The target is toluene-4-monooxygenase system protein D: MTLHAKYSGQNDPNEALHNNNVGPVVRAGDVAHAVVEAAEIDNPDKEIIVDDKLAYVRVMAEDELILKRETLEECLGRPFRMQDLEVNLSSFAGQIEMDSDRVRFYFKHHI

The starting binder is a nanobody, numbered sequentially like the target: QVQLQESGGGLVQAGGSLRLSCAASGNIYSLRVMGWYRQAPGKEREFVAAIARNGYAKYADSVKGRFTISRDNAKNTVYLQMNSLKPEDTAVYYCASMSRRYWGQGTQVTVSS

Modelled complex:
């Protein structure tokens, strides 16, 4: 699946009905800014949708969104553990898998 | 509204070097992560490199060690230094900003053997 073909000109009503966007809702602040940057860097073939509200930032991608601890740390500019993401995570869409090195948000496809 | 203008493309012999520039203007929020993508004839557009505002950079495996992305935040300009160029690097190179919602028009890079 190409970046261009996936995001431009796509008018499939069945895809719109599936609502397969996944990703975190993070409290506003420097961690949220690092999450936005890490989403862009760690998911270079995805369109990253950012909805920046007063108190929180919603970050989404279709089907899968990966945030790596190393990327978050580099974007934040100070030591970062995945627990630091957890305390800033207000909610999320999709399923979540988290370990000490990354978090993966993903959508289970229907059959 | 974001505007992106690439420059610096051209014809270069294999083993040579070229430096691309991308002048960006518009909403600073949309200019957090900047990147380069390329599209060769008959192929899909592919990721080349990305750079965060603080300078942290990530590269595609195919260019790692040969290409260097950099940025000058005061000038809103992103650069791609391309060394040890190969014919396989021949493509139109596109500058892109956050979520790849903004693309430049592209600059042609042609590497002759």
């Amino acid at each position: 699946m190409t970046l261009h073909a996936k995001y431009s000109g796509q008018n499939d009503p069945n895809e719109a009905l599936h609502n397969n966007n996944v990703g975190p809702v993070v409290r506003a602040g420097d961690v949220a800014h690092a999450v936005v940057e890490a989403a862009e860097i760690d998911n270079p073939d995805k369109e990253i949708i950012v909805d920046d509200k007063l108190a929180y930032v919603r970050v989404m991608a279709e089907d899968e969104l990966i945030l790596k601890r190393e990327t978050l740390e580099e974007c934040l500019g100070r030591p970062f553990r995945m627990q630091d993401l957890e305390v800033n995570l207000s909610s999320f869409a999709g399923q979540i898998e988290m370990d000490s090195d990354r978090v993966r948000f993903y959508f289970k496809h229907h059959i | 509204q974001v505007q992106l203008q690439e420059s610096g493309g051209g014809l270069v012999q294999a083993g040579g070097s070229l430096r691309l520039s991308c002048a960006a203007s518009g909403n600073i929020y949309s200019l957090r992560v900047m990147g380069w993508y390329r599209q060769a004839p008959g192929k899909e557009r592919e990721f080349v490199a990305a750079i965060a505002r603080n300078g942290y950079a990530k590269y595609a495996d195919s260019v790692k060690g040969r290409f260097t992305i950099s940025r000058d935040n005061a000038k809103n300009t992103v650069y791609l230094q391309m060394n040890s160029l190969k014919p396989e690097d021949t493509a139109v190179y596109y500058c892109a900003s956050m979520s790849r919602r903004y693309w430049g028009q592209g600059t042609q890079v042609t590497v002759s053997s």

All structures and effects on binding described here come from computation, not experiment.

## A52R

A52, in the binder's CDR2, lies in light contact with target E37, I41 and C75. The predicted verdict on A52R is strongly unfavorable. The mutant has no reliable docking position, probably because arginine is too large for this spot, despite the acidic neighbor. The starting design remains the current lead.

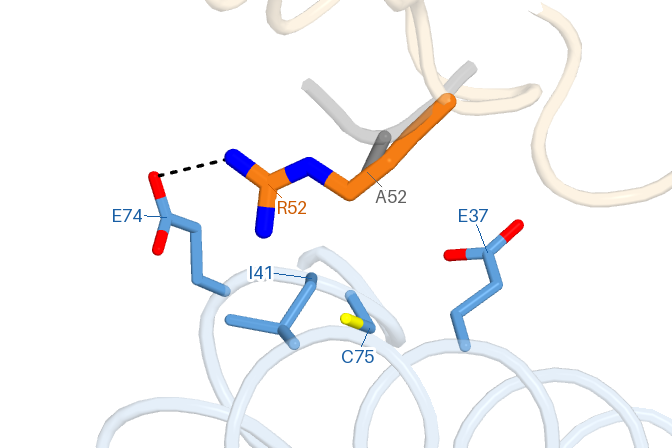
A52R near target E37, I41, E74 and C75, with the old side chain gray, the new one orange and target residues blue. In every panel, a dashed line is a polar contact in that particular model; the discussion ignores those that don't recur across predictions.

## S99V

S99, in the binder's CDR3, hydrogen-bonds to target E40. When S99V is introduced, the modelled complex is weaker. Valine packs against E40 and bonds to it through its backbone, but the binder shifts, its R32 gaining a salt bridge to target E37 while its K58 loses one to D42. A nonpolar side chain may be a poor partner for the E40 carboxylate.

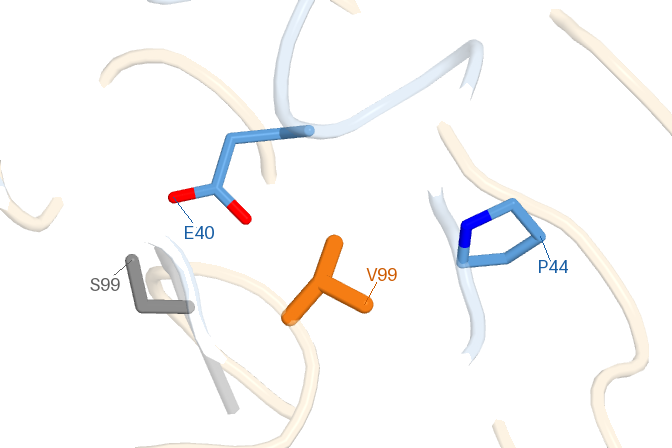
S99V near target E40 and P44, with the old binder superposed on the new pose.

## V33H/A52R

V33, in CDR1, packs against target E37, E40 and I41, and A52 grazes E37, I41 and C75. Predicted engagement by V33H/A52R falls sharply, with no dependable pose. A52R did this alone, so we cannot judge the histidine.

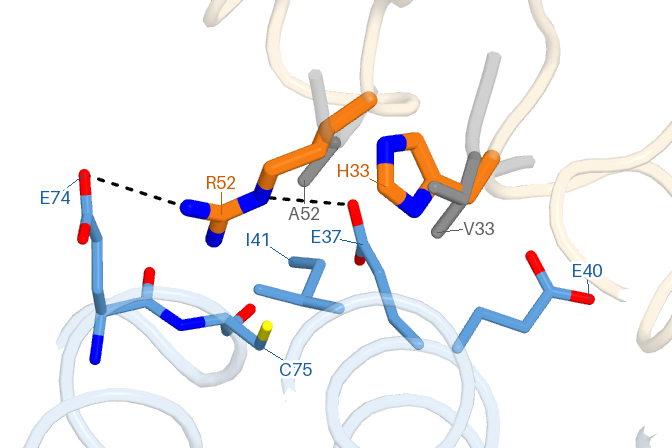
V33H/A52R with target E37, E40, I41, E74 and C75.

## Y29R/K58N

Binder Y29 only brushes target D52, while K58 packs on I41 and pairs with D42, close to the like-charged K68. With Y29R/K58N, the modelled association deteriorates. The pose moves, R29 finds no stable partner, and N58 packs on I41 and bonds to its backbone. The lost salt bridge may matter, but the mutations cannot be separated.

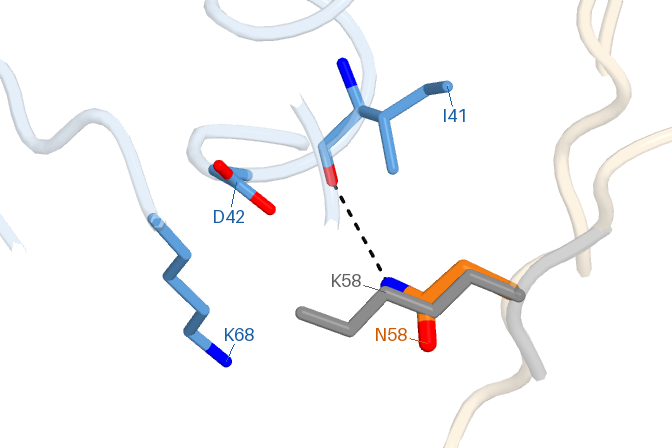
K58N with target I41, D42 and K68.

## Y56F/R100K

Binder Y56 rests on target I41, T71 and E74, while R100 bonds to the backbone of P44 and D45 and packs on D45 and K46. Bearing Y56F/R100K, the binder is predicted to bind more strongly, and this becomes the current lead. In a shifted pose, F56 keeps the same partners and K100 has no persistent contact. The tyrosine hydroxyl looks dispensable, but the contacts do not explain the gain or assign it to either mutation.

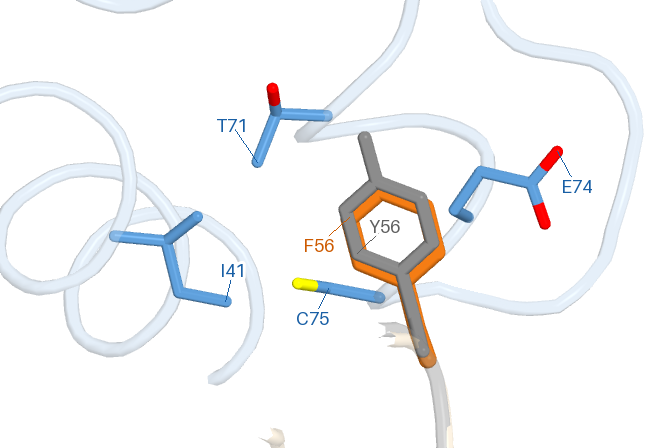
Y56F with target I41, T71, E74 and C75.

## K58L

In the current lead, binder K58 packs on target I41 and still lies near K68. For K58L, the computed verdict is very unfavorable. Leucine hardly reaches I41, and binder F56 loses contact with target T71. Lysine's long, flexible chain probably supplies packing worth more than relief from the nearby positive charge.

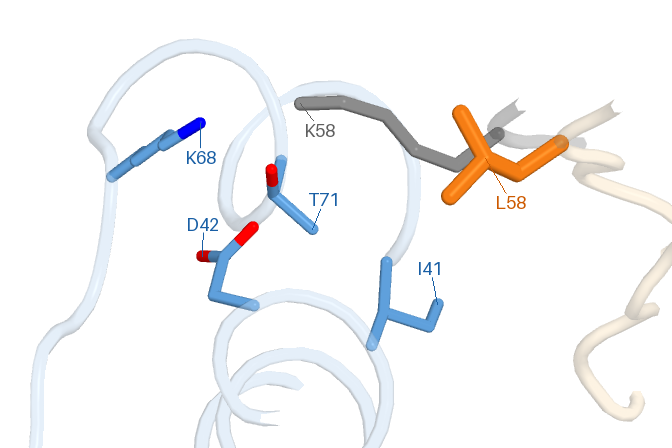
K58L with target I41, D42, K68 and T71.

## A50I

A50, in CDR2, makes only glancing contact with target I41. When A50I is introduced, the predicted complex is much weaker. Isoleucine packs on E40 and I41, but the binder moves: its V33 leaves I41, and its R32 loses V36 and a salt bridge to E40. The extra bulk seems to displace better contacts than it creates.

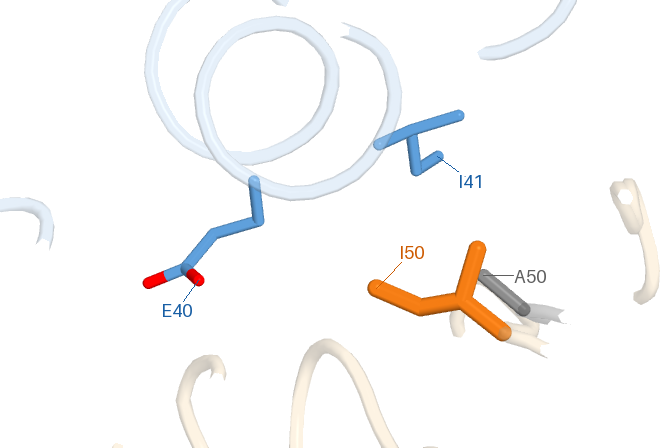
A50I with target E40 and I41.

## A52K

Binder A52 still sits lightly against target E37, I41 and C75. Engagement by the A52K variant is expected to drop steeply, and no credible pose emerges. Lysine and arginine behave alike here, suggesting too little room for a long, charged side chain.

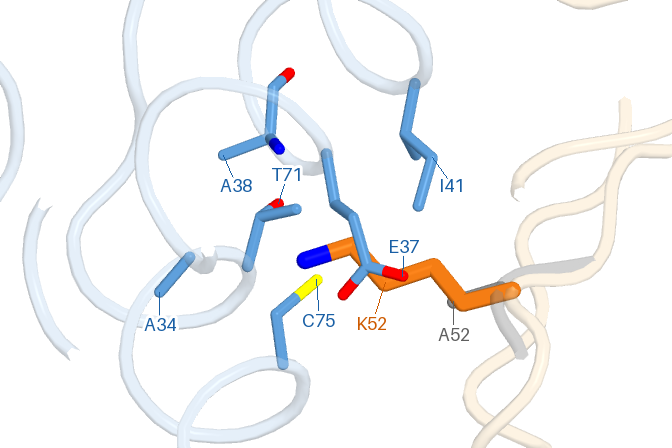
A52K superposed on the earlier design's pose, with target A34, E37, A38, I41, T71 and C75.

## R53K/R101V

Binder R53 skims target E37, while R101 bonds to the P44 backbone and packs on E47. With R53K/R101V, the predicted association deteriorates badly. The pose shifts, K53 still skims E37, and V101 keeps only the E47 packing. Losing a hydrogen-bond donor and positive charge beside this acidic loop could contribute, though neither mutation is isolated.

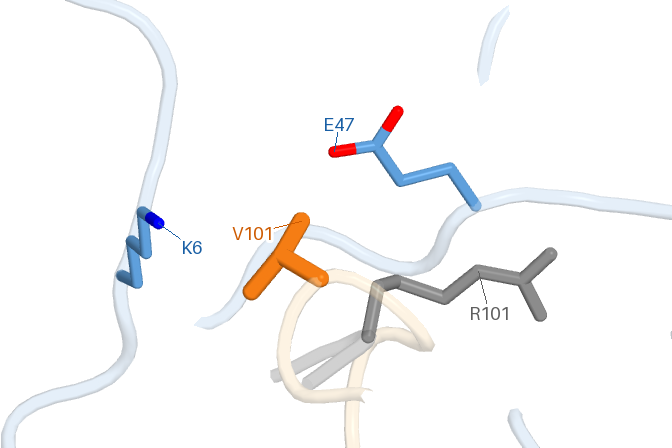
R101V near target K6 and E47, with the old binder superposed on the new pose.

## N54T

N54, in CDR2, hydrogen-bonds to the backbone of target E74. Bearing N54T, the binder is predicted to bind far less strongly. Threonine makes only marginal contact with E74, its shorter side chain presumably unable to reach the backbone as the amide does.

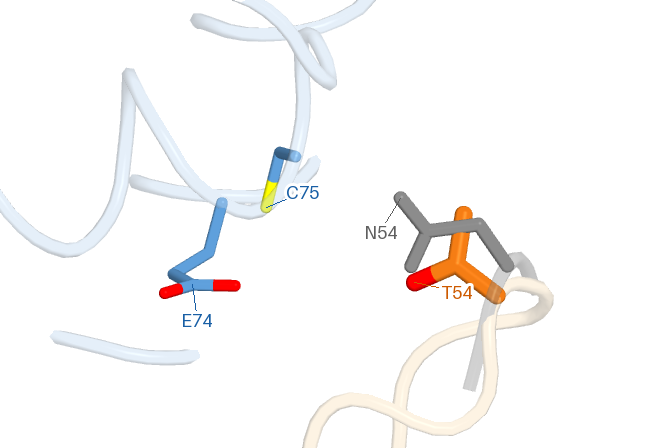
N54T with target E74 and C75.

## R101K

Binder R101 contacts the target's P44 backbone and E47. The predicted verdict on R101K is neutral, and the current lead stays. Lysine makes no lasting contact, so those arginine interactions seem to count for little, at least while the positive charge is kept.

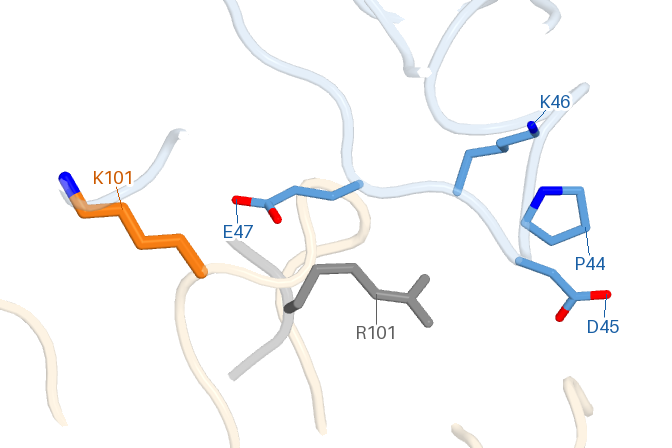
R101K with target P44, D45, K46 and E47.

## S99N

Binder S99 retains its hydrogen bond to target E40. When S99N is introduced, the modelled complex is tighter, making this the current lead. Asparagine packs on E40 and I48 and forms a backbone-to-backbone hydrogen bond with I48. Binder V33 gains a backbone bond to E40, and K100 now bonds to the backbone of target N43 and K46. A compact polar residue seems to seat CDR3 better along this target loop.

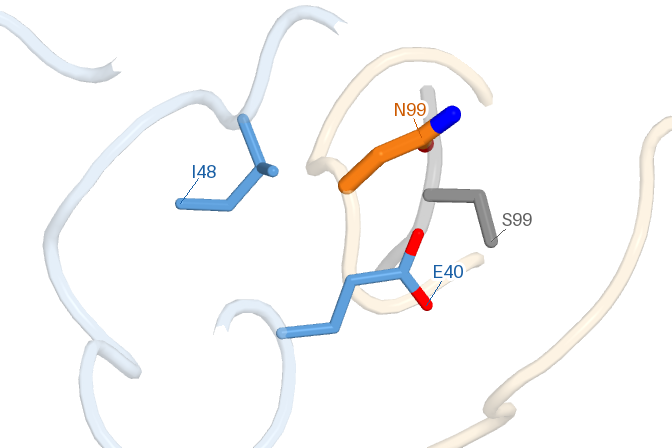
S99N with target E40 and I48.

## N99Y

Binder N99 packs on target E40 and I48, pairing backbones with the latter. Computed engagement by the N99Y variant wanes markedly. Tyrosine only grazes E40, I48 and V50, the backbone pairing disappears, and binder V33, R53 and K100 each lose hydrogen bonding. The ring is probably too bulky for the close approach.

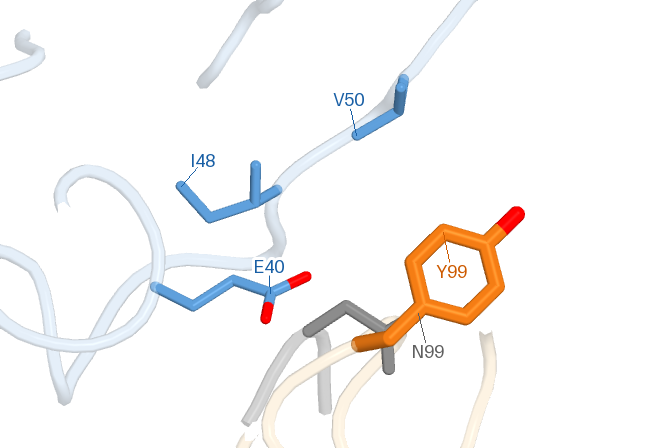
N99Y with target E40, I48 and V50.

## V33E

Binder V33 packs against target E37, E40 and I41, its backbone bonding to E40. With V33E, the modelled association deteriorates severely, leaving no trustworthy pose. A carboxylate here would likely be repelled by both glutamates and sit poorly against the isoleucine.

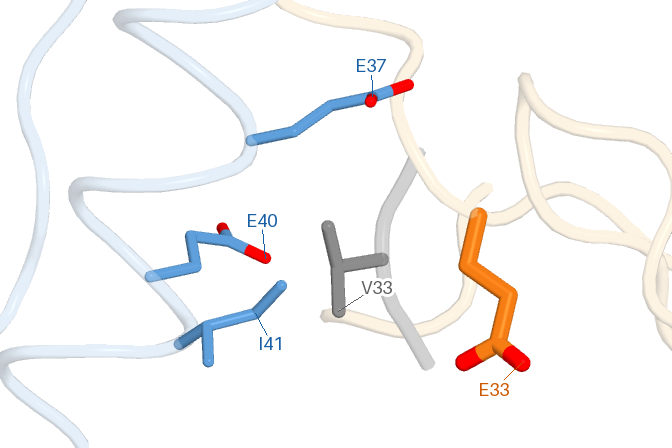
V33E with target E37, E40 and I41.

## N99K

Binder N99 holds its contacts with target E40 and I48. Bearing N99K, the binder is expected to bind much less strongly. Lysine packs on V50 instead of pairing with E40, and binder K100 loses its bonds to N43 and K46. As with tyrosine, fit appears to be the problem, and a complementary charge does not rescue it.

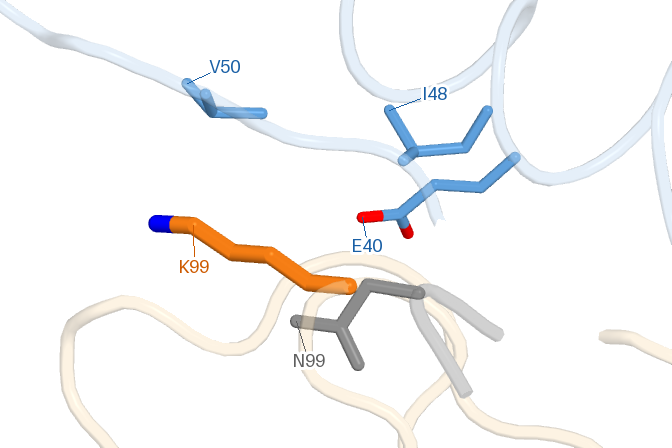
N99K with target E40, I48 and V50.

## M98G

M98, in CDR3, packs on target E40 and P44. For M98G, the predicted verdict is favorable, and it becomes the current lead. Glycine has little contact with E40 and I48. Binder K100 trades its bond to the K46 backbone for one to the E40 backbone, while R32 loses its E40 salt bridge. Extra room or flexibility may let CDR3 settle better, though the contacts alone do not show why.

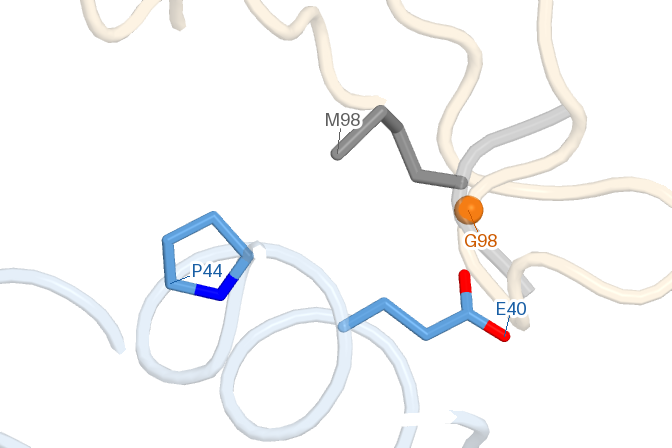
M98G with target E40 and P44.

## K100G/R101K

Binder K100 bonds to the backbone of target E40 and N43 and packs on P44, while R101 forms a salt bridge with E47. When K100G/R101K is introduced, the computed complex is far weaker. G100 makes no sustained contact, K101 scarcely meets E47, and binder N99 abandons I48 for E40 and N43. R101K was neutral earlier, which points toward K100G, but that was in a design without the E47 salt bridge, so both may contribute.

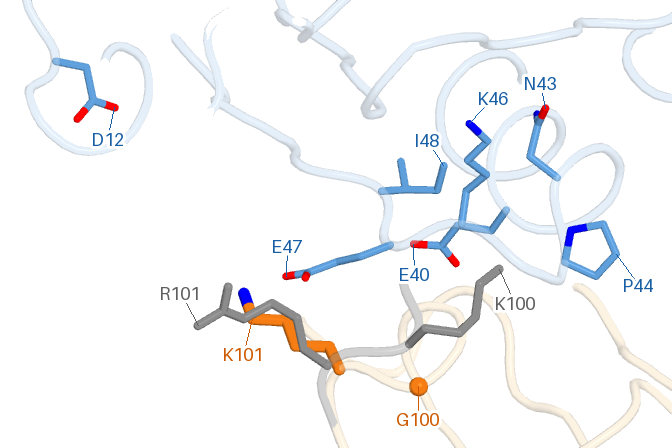
K100G/R101K with target D12, E40, N43, P44, K46, E47 and I48.

## What this target wants

The best design carries Y56F/M98G/S99N/R100K and is predicted to bind far better than the start, with a confidently modelled interface: QVQLQESGGGLVQAGGSLRLSCAASGNIYSLRVMGWYRQAPGKEREFVAAIARNGFAKYADSVKGRFTISRDNAKNTVYLQMNSLKPEDTAVYYCASGNKRYWGQGTQVTVSS

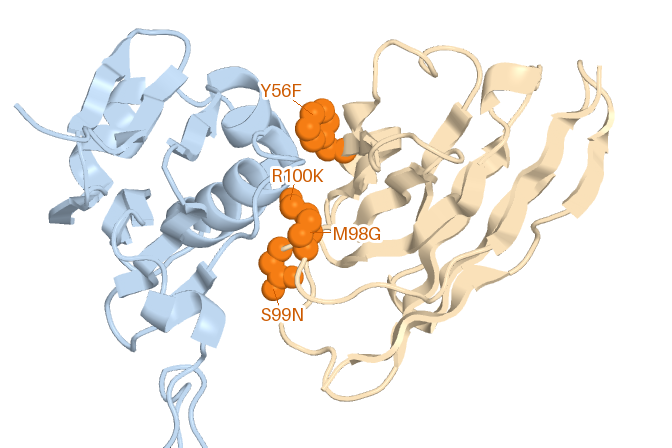
The final complex, with the target pale blue, the binder pale orange and side chains that differ from the start as orange spheres.

Against the target's acidic helical face around E37, E40 and I41, the predictions favor close, largely nonpolar packing: valine at binder position 33 and small alanines at 50 and 52. They also favor keeping an aromatic ring at 56 over target I41, T71 and E74, a lysine at 58 reaching I41, and an asparagine at 54 bonding to the backbone of E74 and C75. Binder R32 and R53 add contacts at E37.

Along the target's N43 to I48 loop, the preference is for backbone hydrogen bonding. The favored CDR3 has glycine at 98, asparagine at 99 pairing with I48, lysine at 100 bonding to E40 and N43, and a basic residue at 101 near E47. Framework Y37 and F47 of the binder pack on target P44.

The predictions argue against bulk at 50, 52 or 99, valine at 99, an acid at 33, and shorter replacements at 54 or 58. Although this surface is acidic, adding positive charge at 52 or 99 is strongly disfavored, so fit appears to come before charge.